# Mutations in a minibinder against a TlpA family protein

The target was a TlpA disulfide reductase family protein from Nocardioides.

Target sequence: MRVLPDLSLRCLTSQEEVRLRDLGGRAMVVNLWATWCGPCRAEMPMLQAAHDDLGGQVAFLGVGTKDPSTVAGPFLEEVGVRYPQVVDPAAELLRATQVPGLPVTLFLAPDGEIVDQHIGRLDRDTLDELVAKILEDAASRH

Starting binder sequence: MSIEEKIEKLLEELSDKFSKLKVGSLKRKEKGKLKILYYATLYDKNGEPFIAFFSDDKEEALQDAYDFLKFEKQ

Backbone model:
Amino acid sequence: MRVLPDLSLRCLTSQEEVRLRDLGGRAMVVNLWATWCGPCRAEMPMLQAAHDDLGGQVAFLGVGTKDPSTVAGPFLEEVGVRYPQVVDPAAELLRATQVPGLPVTLFLAPDGEIVDQHIGRLDRDTLDELVAKILEDAASRH
Amino acid sequence: MSIEEKIEKLLEELSDKFSKLKVGSLKRKEKGKLKILYYATLYDKNGEPFIAFFSDDKEEALQDAYDFLKFEKQ
């Protein structure tokens, strides 16, 4: 998968929809997760810390996957995640990755190209390496 | 040989990467009906959760975990 599929997903906290192909302008980390997913829960506080450390240089988007939306908000408060979230109750994005498990994390260049995909739990060192790769790729494209 | 036994054999062979697989489930309402989601969580060599596979069918979640482990063996 070289680019995000042509999907529109609803924002968790509003009635607005995000067309995934309209994402762009900054390097981006897209994290697919679910409330029942233990490995997702284990990594998400670290993802928030990295988001804070990067200071807007890299955008973060969470994708609540095959999960009742009524439990997503309390879960996000519990793990301390505050960056934007969309919901994917039919797991359409996960299906497009062809990965039958969670978490999955996509690393996007500013033009929306998927530079890397990580399957399973991330640690901070691996995240930093993959983020550096998308920032280096962004620099080369200019 | 059952899918569980096949998984245990692969975990023995891959013990430098993965330690165990645990099956869980949760109840959820879907259109007023109670439904069960099954999930299988794979743990790394340090006992930390690594990836979870899921399905409305328990055998499918286990099959997906098995297929992942087969791929990791190669």

All structures and binding effects described here, however plausible, were computed rather than measured.

## F50T/F54W/D56Q

F50T/F54W/D56Q left the binder much weaker in prediction than the starting design, which remained the baseline. Originally, binder F50 lay against target G120, F54 contacted target W36, K66, L94 and L102, and D56 grazed target K66. The variant could not be placed reliably, so its contacts were unknown.

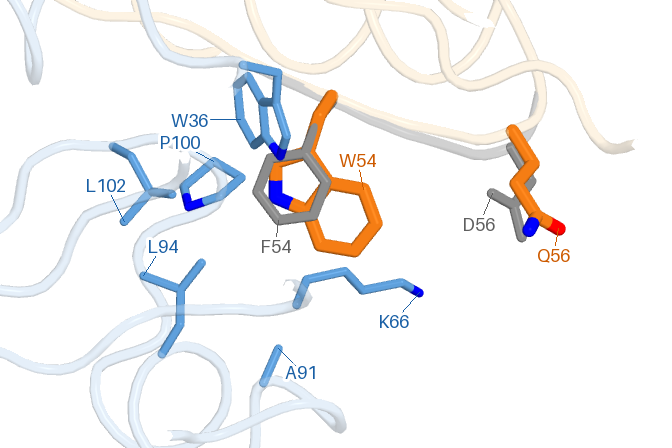
F54W and D56Q near target W36, K66, L94 and L102, with old side chains gray, new ones orange and target residues blue. Each close-up shows one of several predicted models, with close polar atoms joined by dashes; the text counts only contacts that most of the models share.

## E48L/P49L/A52G

E48L/P49L/A52G was predicted to strongly disfavor binding. In the baseline, binder E48 formed a salt bridge with target R121, P49 and A52 lay against target P39, and A52 shared a backbone hydrogen bond with target L102. No dependable complex emerged. Losing the charge or loosening strand 3 with glycine may have contributed.

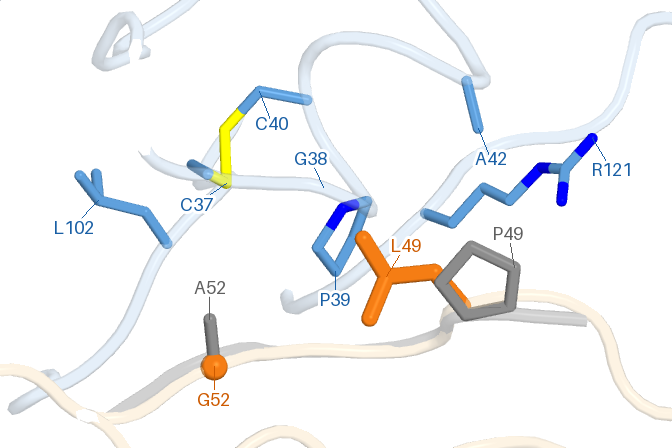
A52G and P49L overlaid on the baseline pose, near target G38, P39 and L102.

## E48D/F50Y/F53I

The modelled E48D/F50Y/F53I variant appeared to be a much weaker binder. The original residues had contacted target R121, G120 and P100, respectively. The variant's position on the target was uncertain, leaving the loss unexplained.

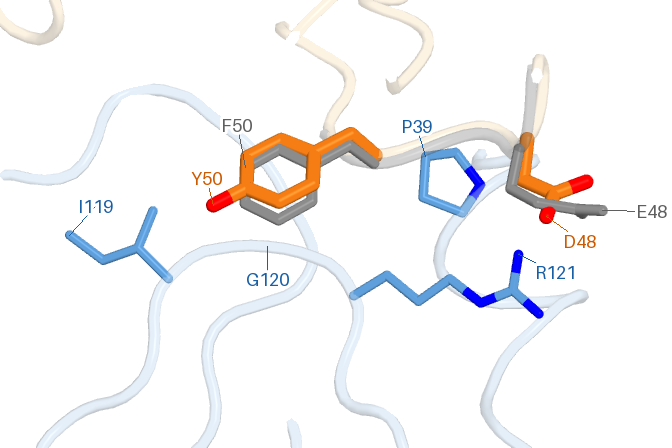
F50Y and E48D superposed on the baseline pose, beside target I119, G120 and R121.

## F50Y/F54L/F68L

F50Y/F54L/F68L lowered predicted affinity. Binder Y50 added a hydrogen bond to the backbone of target I119, while L68 lost a marginal contact with that residue. Binder L54 still reached target W36 and K66 but not L94 or L102, and binder L37 parted from target W36. The lost hydrophobic contact may have outweighed the new bond.

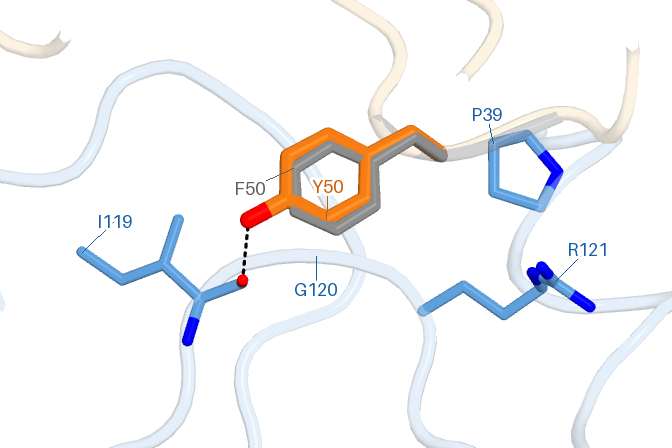
F50Y beside target I119, G120 and R121.

## R28E/P49Y/F54S

R28E/P49Y/F54S was computed to disfavor binding. Binder E28 skimmed target P68 instead of K66, and Y49 preserved contact with target G38 and P39. Binder S54 hydrogen-bonded to target K66 but gave up target L94 and L102, while binder L26 and Y39 lost target W36. Polar bonding seemed a poor substitute for nonpolar coverage here.

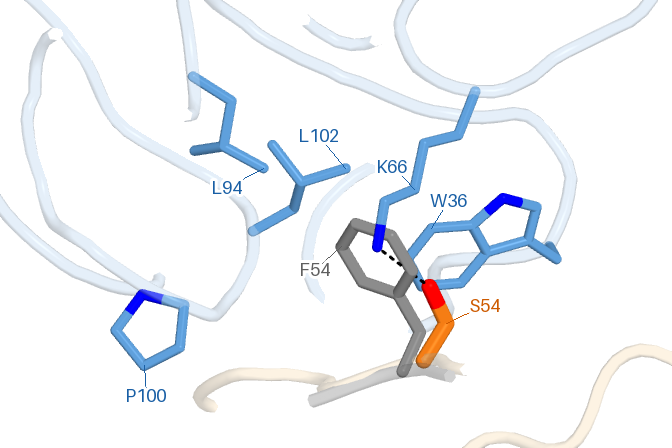
F54S near target W36, K66, L94 and L102.

## R28M/K31D/F71K

Modelled with the target, R28M/K31D/F71K appeared to be a much stronger binder and became the baseline. On binder strand 1, R28 had only brushed target K66, whereas M28 settled against target P68. Binder E30 gained a salt bridge with target K66, which binder L37 now also contacted.

Replacing a positive side chain near a lysine with a nonpolar one plausibly eased repulsion and suited the proline ring. Binder positions 31 and 71 had no persistent target contact before or after, but their mutations could also have contributed.

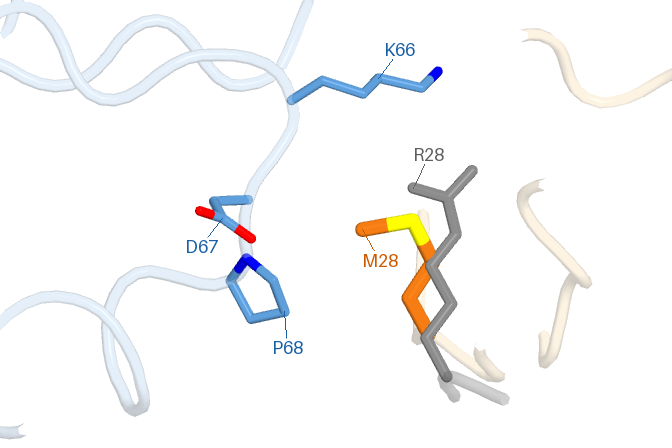
R28M beside target K66, D67 and P68.

## L37R/F54M/D64Y

L37R/F54M/D64Y left predicted binding about equal to the new baseline and was not retained. Binder R37 traded contact with target W36 for a hydrogen bond to the target K66 backbone, M54 kept only target W36, and Y64 stayed against target P100. The binder's E30 salt bridge disappeared. New contacts from binder A52 to target W36 and binder F53 to target G101 may have helped offset the losses.

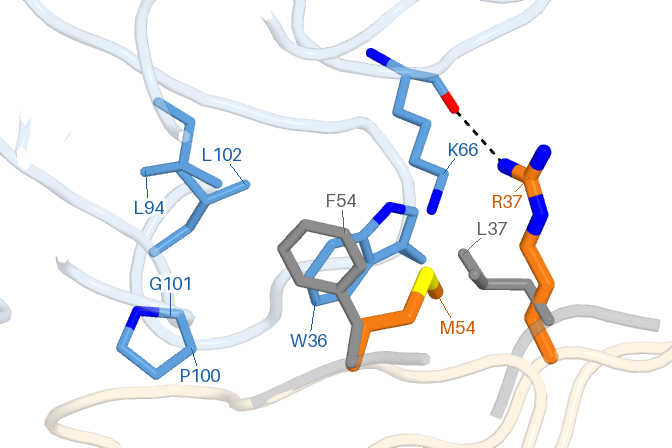
F54M and L37R near target W36, K66 and L94.

## L26Y/M28Q/I51T

L26Y/M28Q/I51T was predicted to weigh heavily against binding. Binder Y26 and Q28 preserved contact with target W36 and P68, respectively, and Q28 added a hydrogen bond to the target K66 backbone. Binder T51 exchanged contact with target G101 for a hydrogen bond to the target L102 backbone. These bonds may not have repaid the cost of stripping water from polar groups.

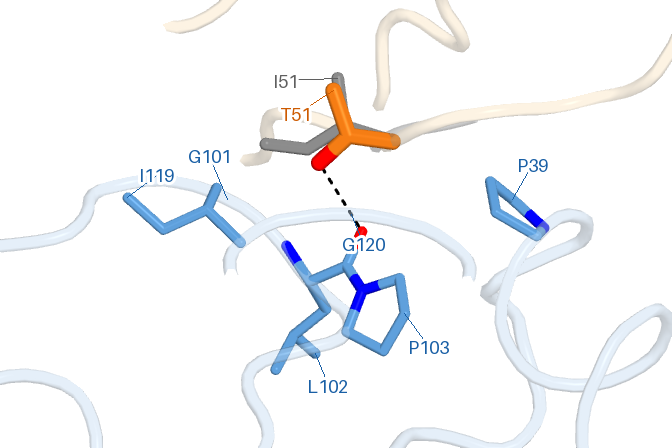
I51T near target G101, L102 and P103.

## L37V/F50V/D56E

The L37V/F50V/D56E variant seemed a far weaker binder in the model. Binder E56 turned a glancing contact with target K66 into a salt bridge. However, V37 lost target W36 and scarcely reached K66, while V50 retained its backbone bond to target R121 without the close fit against G120 and R121. Binder T41 also lost target P39. The smaller valines probably covered too little surface.

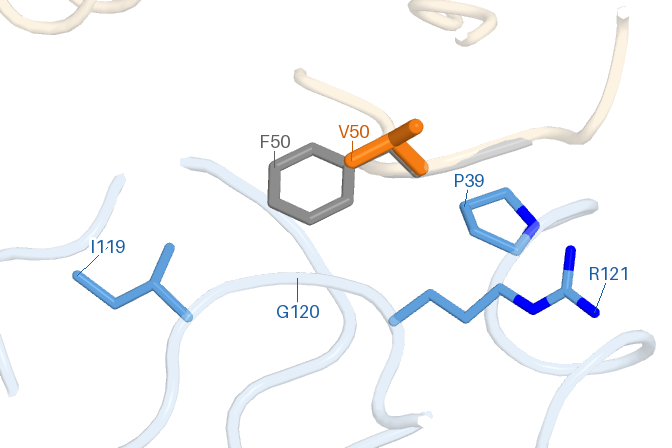
F50V beside target G120 and R121.

## L26I/E48G/P49F

L26I/E48G/P49F left a much weaker predicted binder. Binder I26 maintained contact with target W36, G48 lost a faint contact with target R121, and F49 kept the proline's interactions while extending to target A42. The contacts did not explain the drop, although introducing glycine and removing proline might have loosened the binder loop.

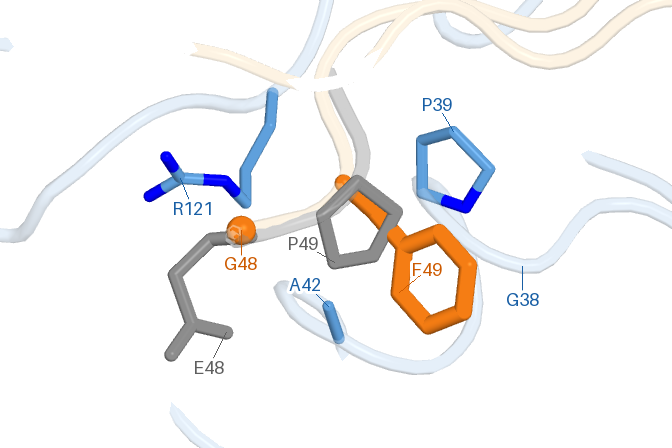
P49F and E48G near target G38, P39, A42 and R121.

## K29Y/F50Y/A65L

K29Y/F50Y/A65L strongly disfavored binding in the calculation. Binder Y50 hydrogen-bonded to the target I119 backbone but no longer nestled against target G120 and R121. Binder M28 lost target P68, and the E30 salt bridge broke. Binder positions 29 and 65 made no lasting target contact in either design, so any effect of theirs was presumably indirect.

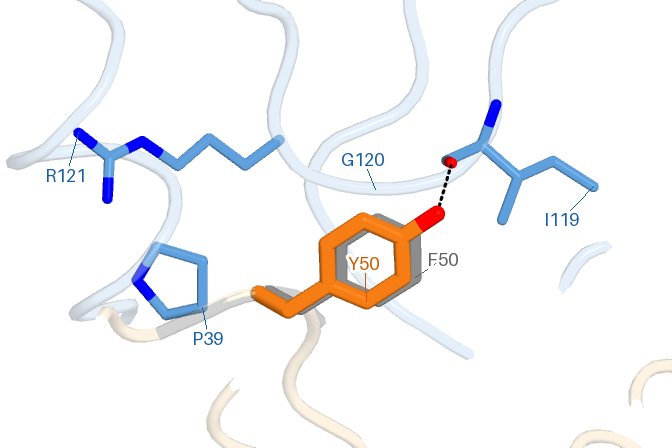
F50Y with target P39, I119, G120 and R121.

## L37E/T41M/P49I

In the modelled complex, L37E/T41M/P49I appeared to bind much more weakly. Binder E37 formed a salt bridge with target K66, but binder E30 and F54 lost that lysine, and Y39 lost target W36. Binder M41 gave up target P39, while I49 kept the proline's contacts. The new salt bridge may simply have displaced the existing one while disturbing nearby packing.

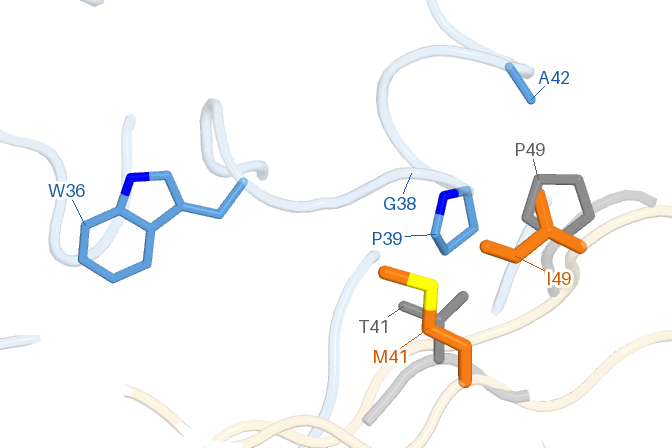
P49I and T41M near target W36, G38, P39 and A42.

## L26F/F50Y/F54D

L26F/F50Y/F54D left the binder with lower expected affinity. Binder F26 stayed against target W36, and Y50 added the bond to target I119. Binder D54 paired with the charge of target K66 but lost target L94 and L102, while binder E30 and L37 disengaged from K66. Again, an added acid seemed to compete for the lysine.

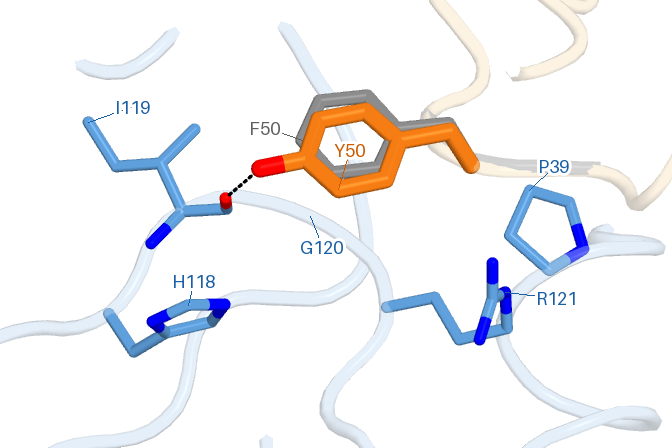
F50Y alongside target H118, I119, G120 and R121.

## E30D/A52P/F54H

E30D/A52P/F54H was predicted to impair binding severely, and no reliable arrangement was obtained. Proline lacks an amide hydrogen and distorts strands, so it could have disrupted the backbone bond between binder A52 and target L102. Shortening the acid paired with target K66, or placing a more polar ring beside target W36, might also have mattered.

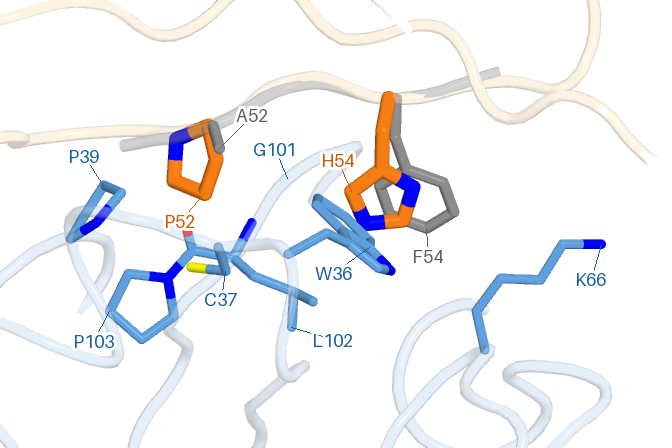
F54H and A52P overlaid on the baseline pose, near target W36, P39, K66 and L102.

## K17R/L26I/D64I

The modelled K17R/L26I/D64I variant appeared to be a stronger binder and became the baseline. Binder I26 and I64 retained contact with target W36 and P100, respectively, and position 17 still had no stable target contact. Binder T41 loosened from target P39, and F54 lost target L102.

The contacts alone did not account for the gain. Isoleucine may have suited strand 1 at position 26, or matched the nonpolar proline better than aspartate at position 64, but neither mutation was tested alone.

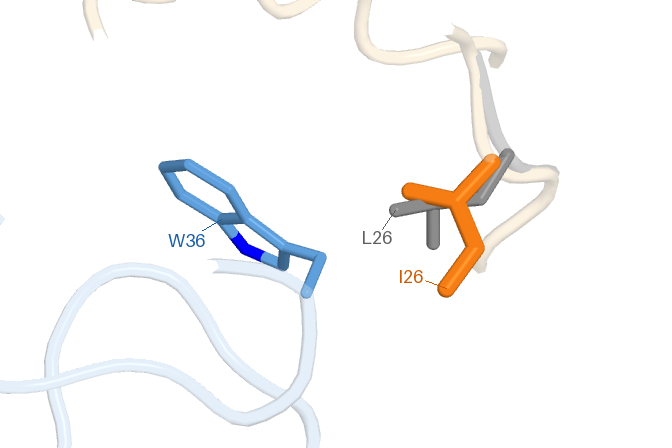
L26I beside target W36.

## K29P/L37M/E48W

K29P/L37M/E48W left a roughly equal predicted binder and was not carried forward. Binder M37 preserved contact with target W36 and K66, and W48 kept the backbone hydrogen bond to target R121. Binder P29 newly reached target P68, and M28 extended to target K66 and D67, without evident net benefit.

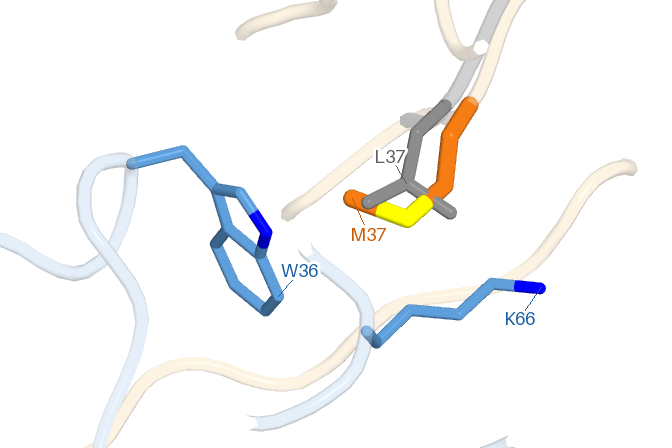
L37M beside target W36 and K66.

## Y39F/T41D/F50L

Y39F/T41D/F50L was computed to disfavor binding. Binder F39 still met target W36, while D41 only skirted target G38 and P39. Binder L50 kept its backbone bond but shifted its contact from target G120 to R121. Losing a flat ring over the glycine, or placing a charge near the proline, could have been responsible.

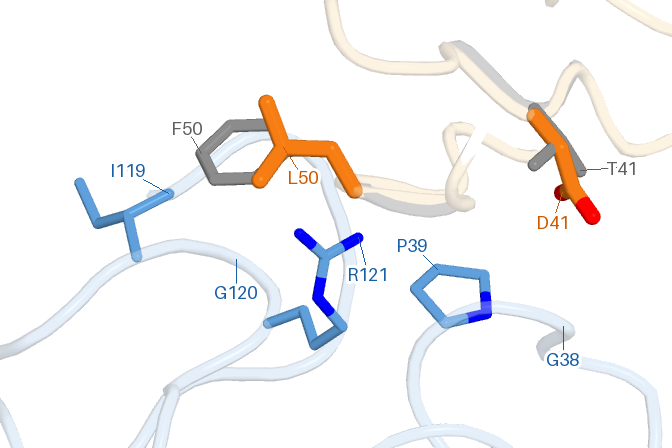
F50L and T41D near target G38, P39, G120 and R121.

## I26Y/L37P/E48D

Modelled in complex, I26Y/L37P/E48D seemed a weaker binder. Binder Y26 added a hydrogen bond to target W36, and F54 regained target L102. However, binder P37 lost target W36 and K66, and D48 lost the backbone bond to target R121. Proline may also have distorted strand 2.

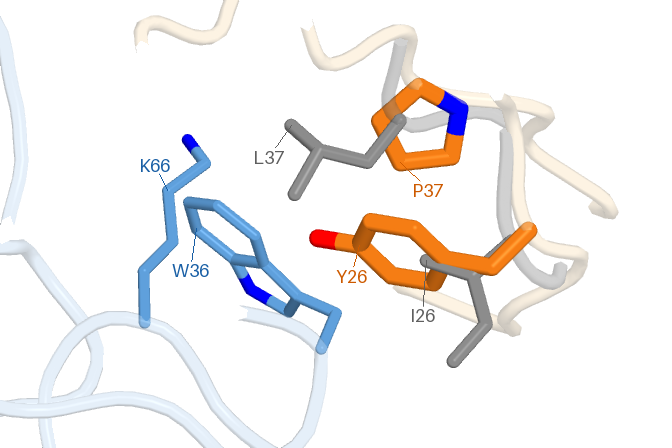
I26Y and L37P beside target W36 and K66.

## E48Y/A52S/F54V

E48Y/A52S/F54V left the binder weaker in prediction. Binder S52 preserved the alanine's interactions and T41 regained target P39, but Y48 lost the bond to target R121. Binder V54 reached target W36 without K66 or L94, and L37 lost W36. Reduced coverage of this patch plausibly contributed.

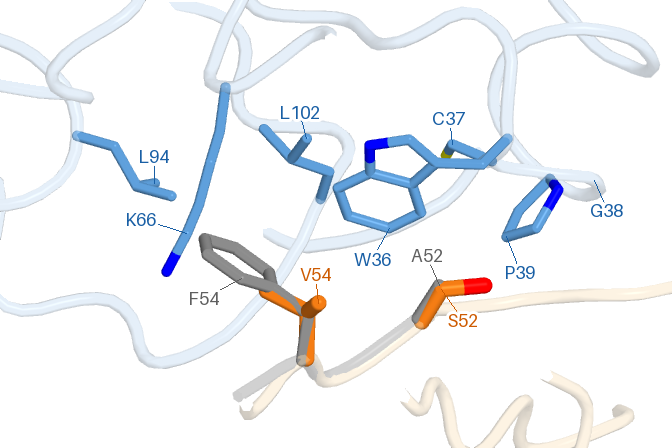
A52S and F54V near target W36, P39, K66 and L94.

## Final design: K17R/L26I/R28M/K31D/D64I/F71K

The best design combined R28M/K31D/F71K with K17R/L26I/D64I. It was predicted to bind far better than the starting design, with a confidently modelled interface.

Final sequence: MSIEEKIEKLLEELSDRFSKLKVGSIKMKEDGKLKILYYATLYDKNGEPFIAFFSDDKEEALQIAYDFLKKEKQ

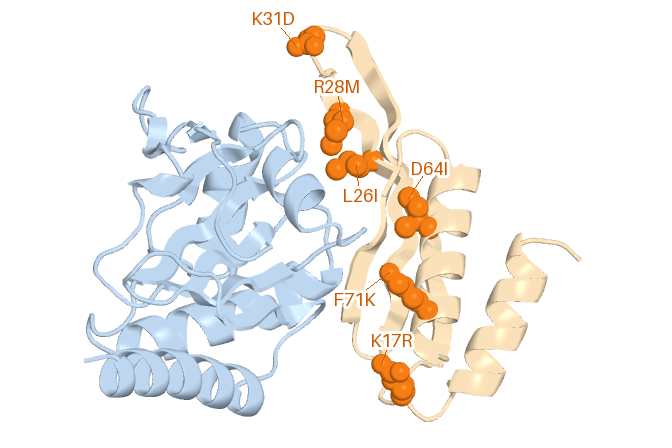
The final complex, with the target pale blue, the binder pale orange and side chains that differ from the start as orange spheres.

## What the predictions favored

The predictions favored a binder strand anchored by backbone hydrogen bonds from F50 to target R121 and from A52 to target L102. Its side chains were nonpolar: F50 over target G120, I51 at G101, the small A52 at P39 and F53 at P100. In the preceding binder loop, P49 covered target G38 and P39 and, like E48, bonded through its backbone to target R121, which also formed a salt bridge with binder D44.

Elsewhere, the preferred surface was largely hydrophobic. Binder I26, L37, Y39 and F54 surrounded target W36, with M28 against target P68 and I64 against target P100. Binder E30 supplied an acidic partner for target K66. Methionine at binder position 37 or 54 was tolerated in particular combinations.

The predictions disfavored variants that added acids around target K66, traded nonpolar contact for polar side chains in strand 3, replaced binder P49, F50 or A52, or put proline at binder position 37. Extra hydrogen bonds were no guarantee of improvement. Because mutations were always made together, these preferences for individual positions remained inferences.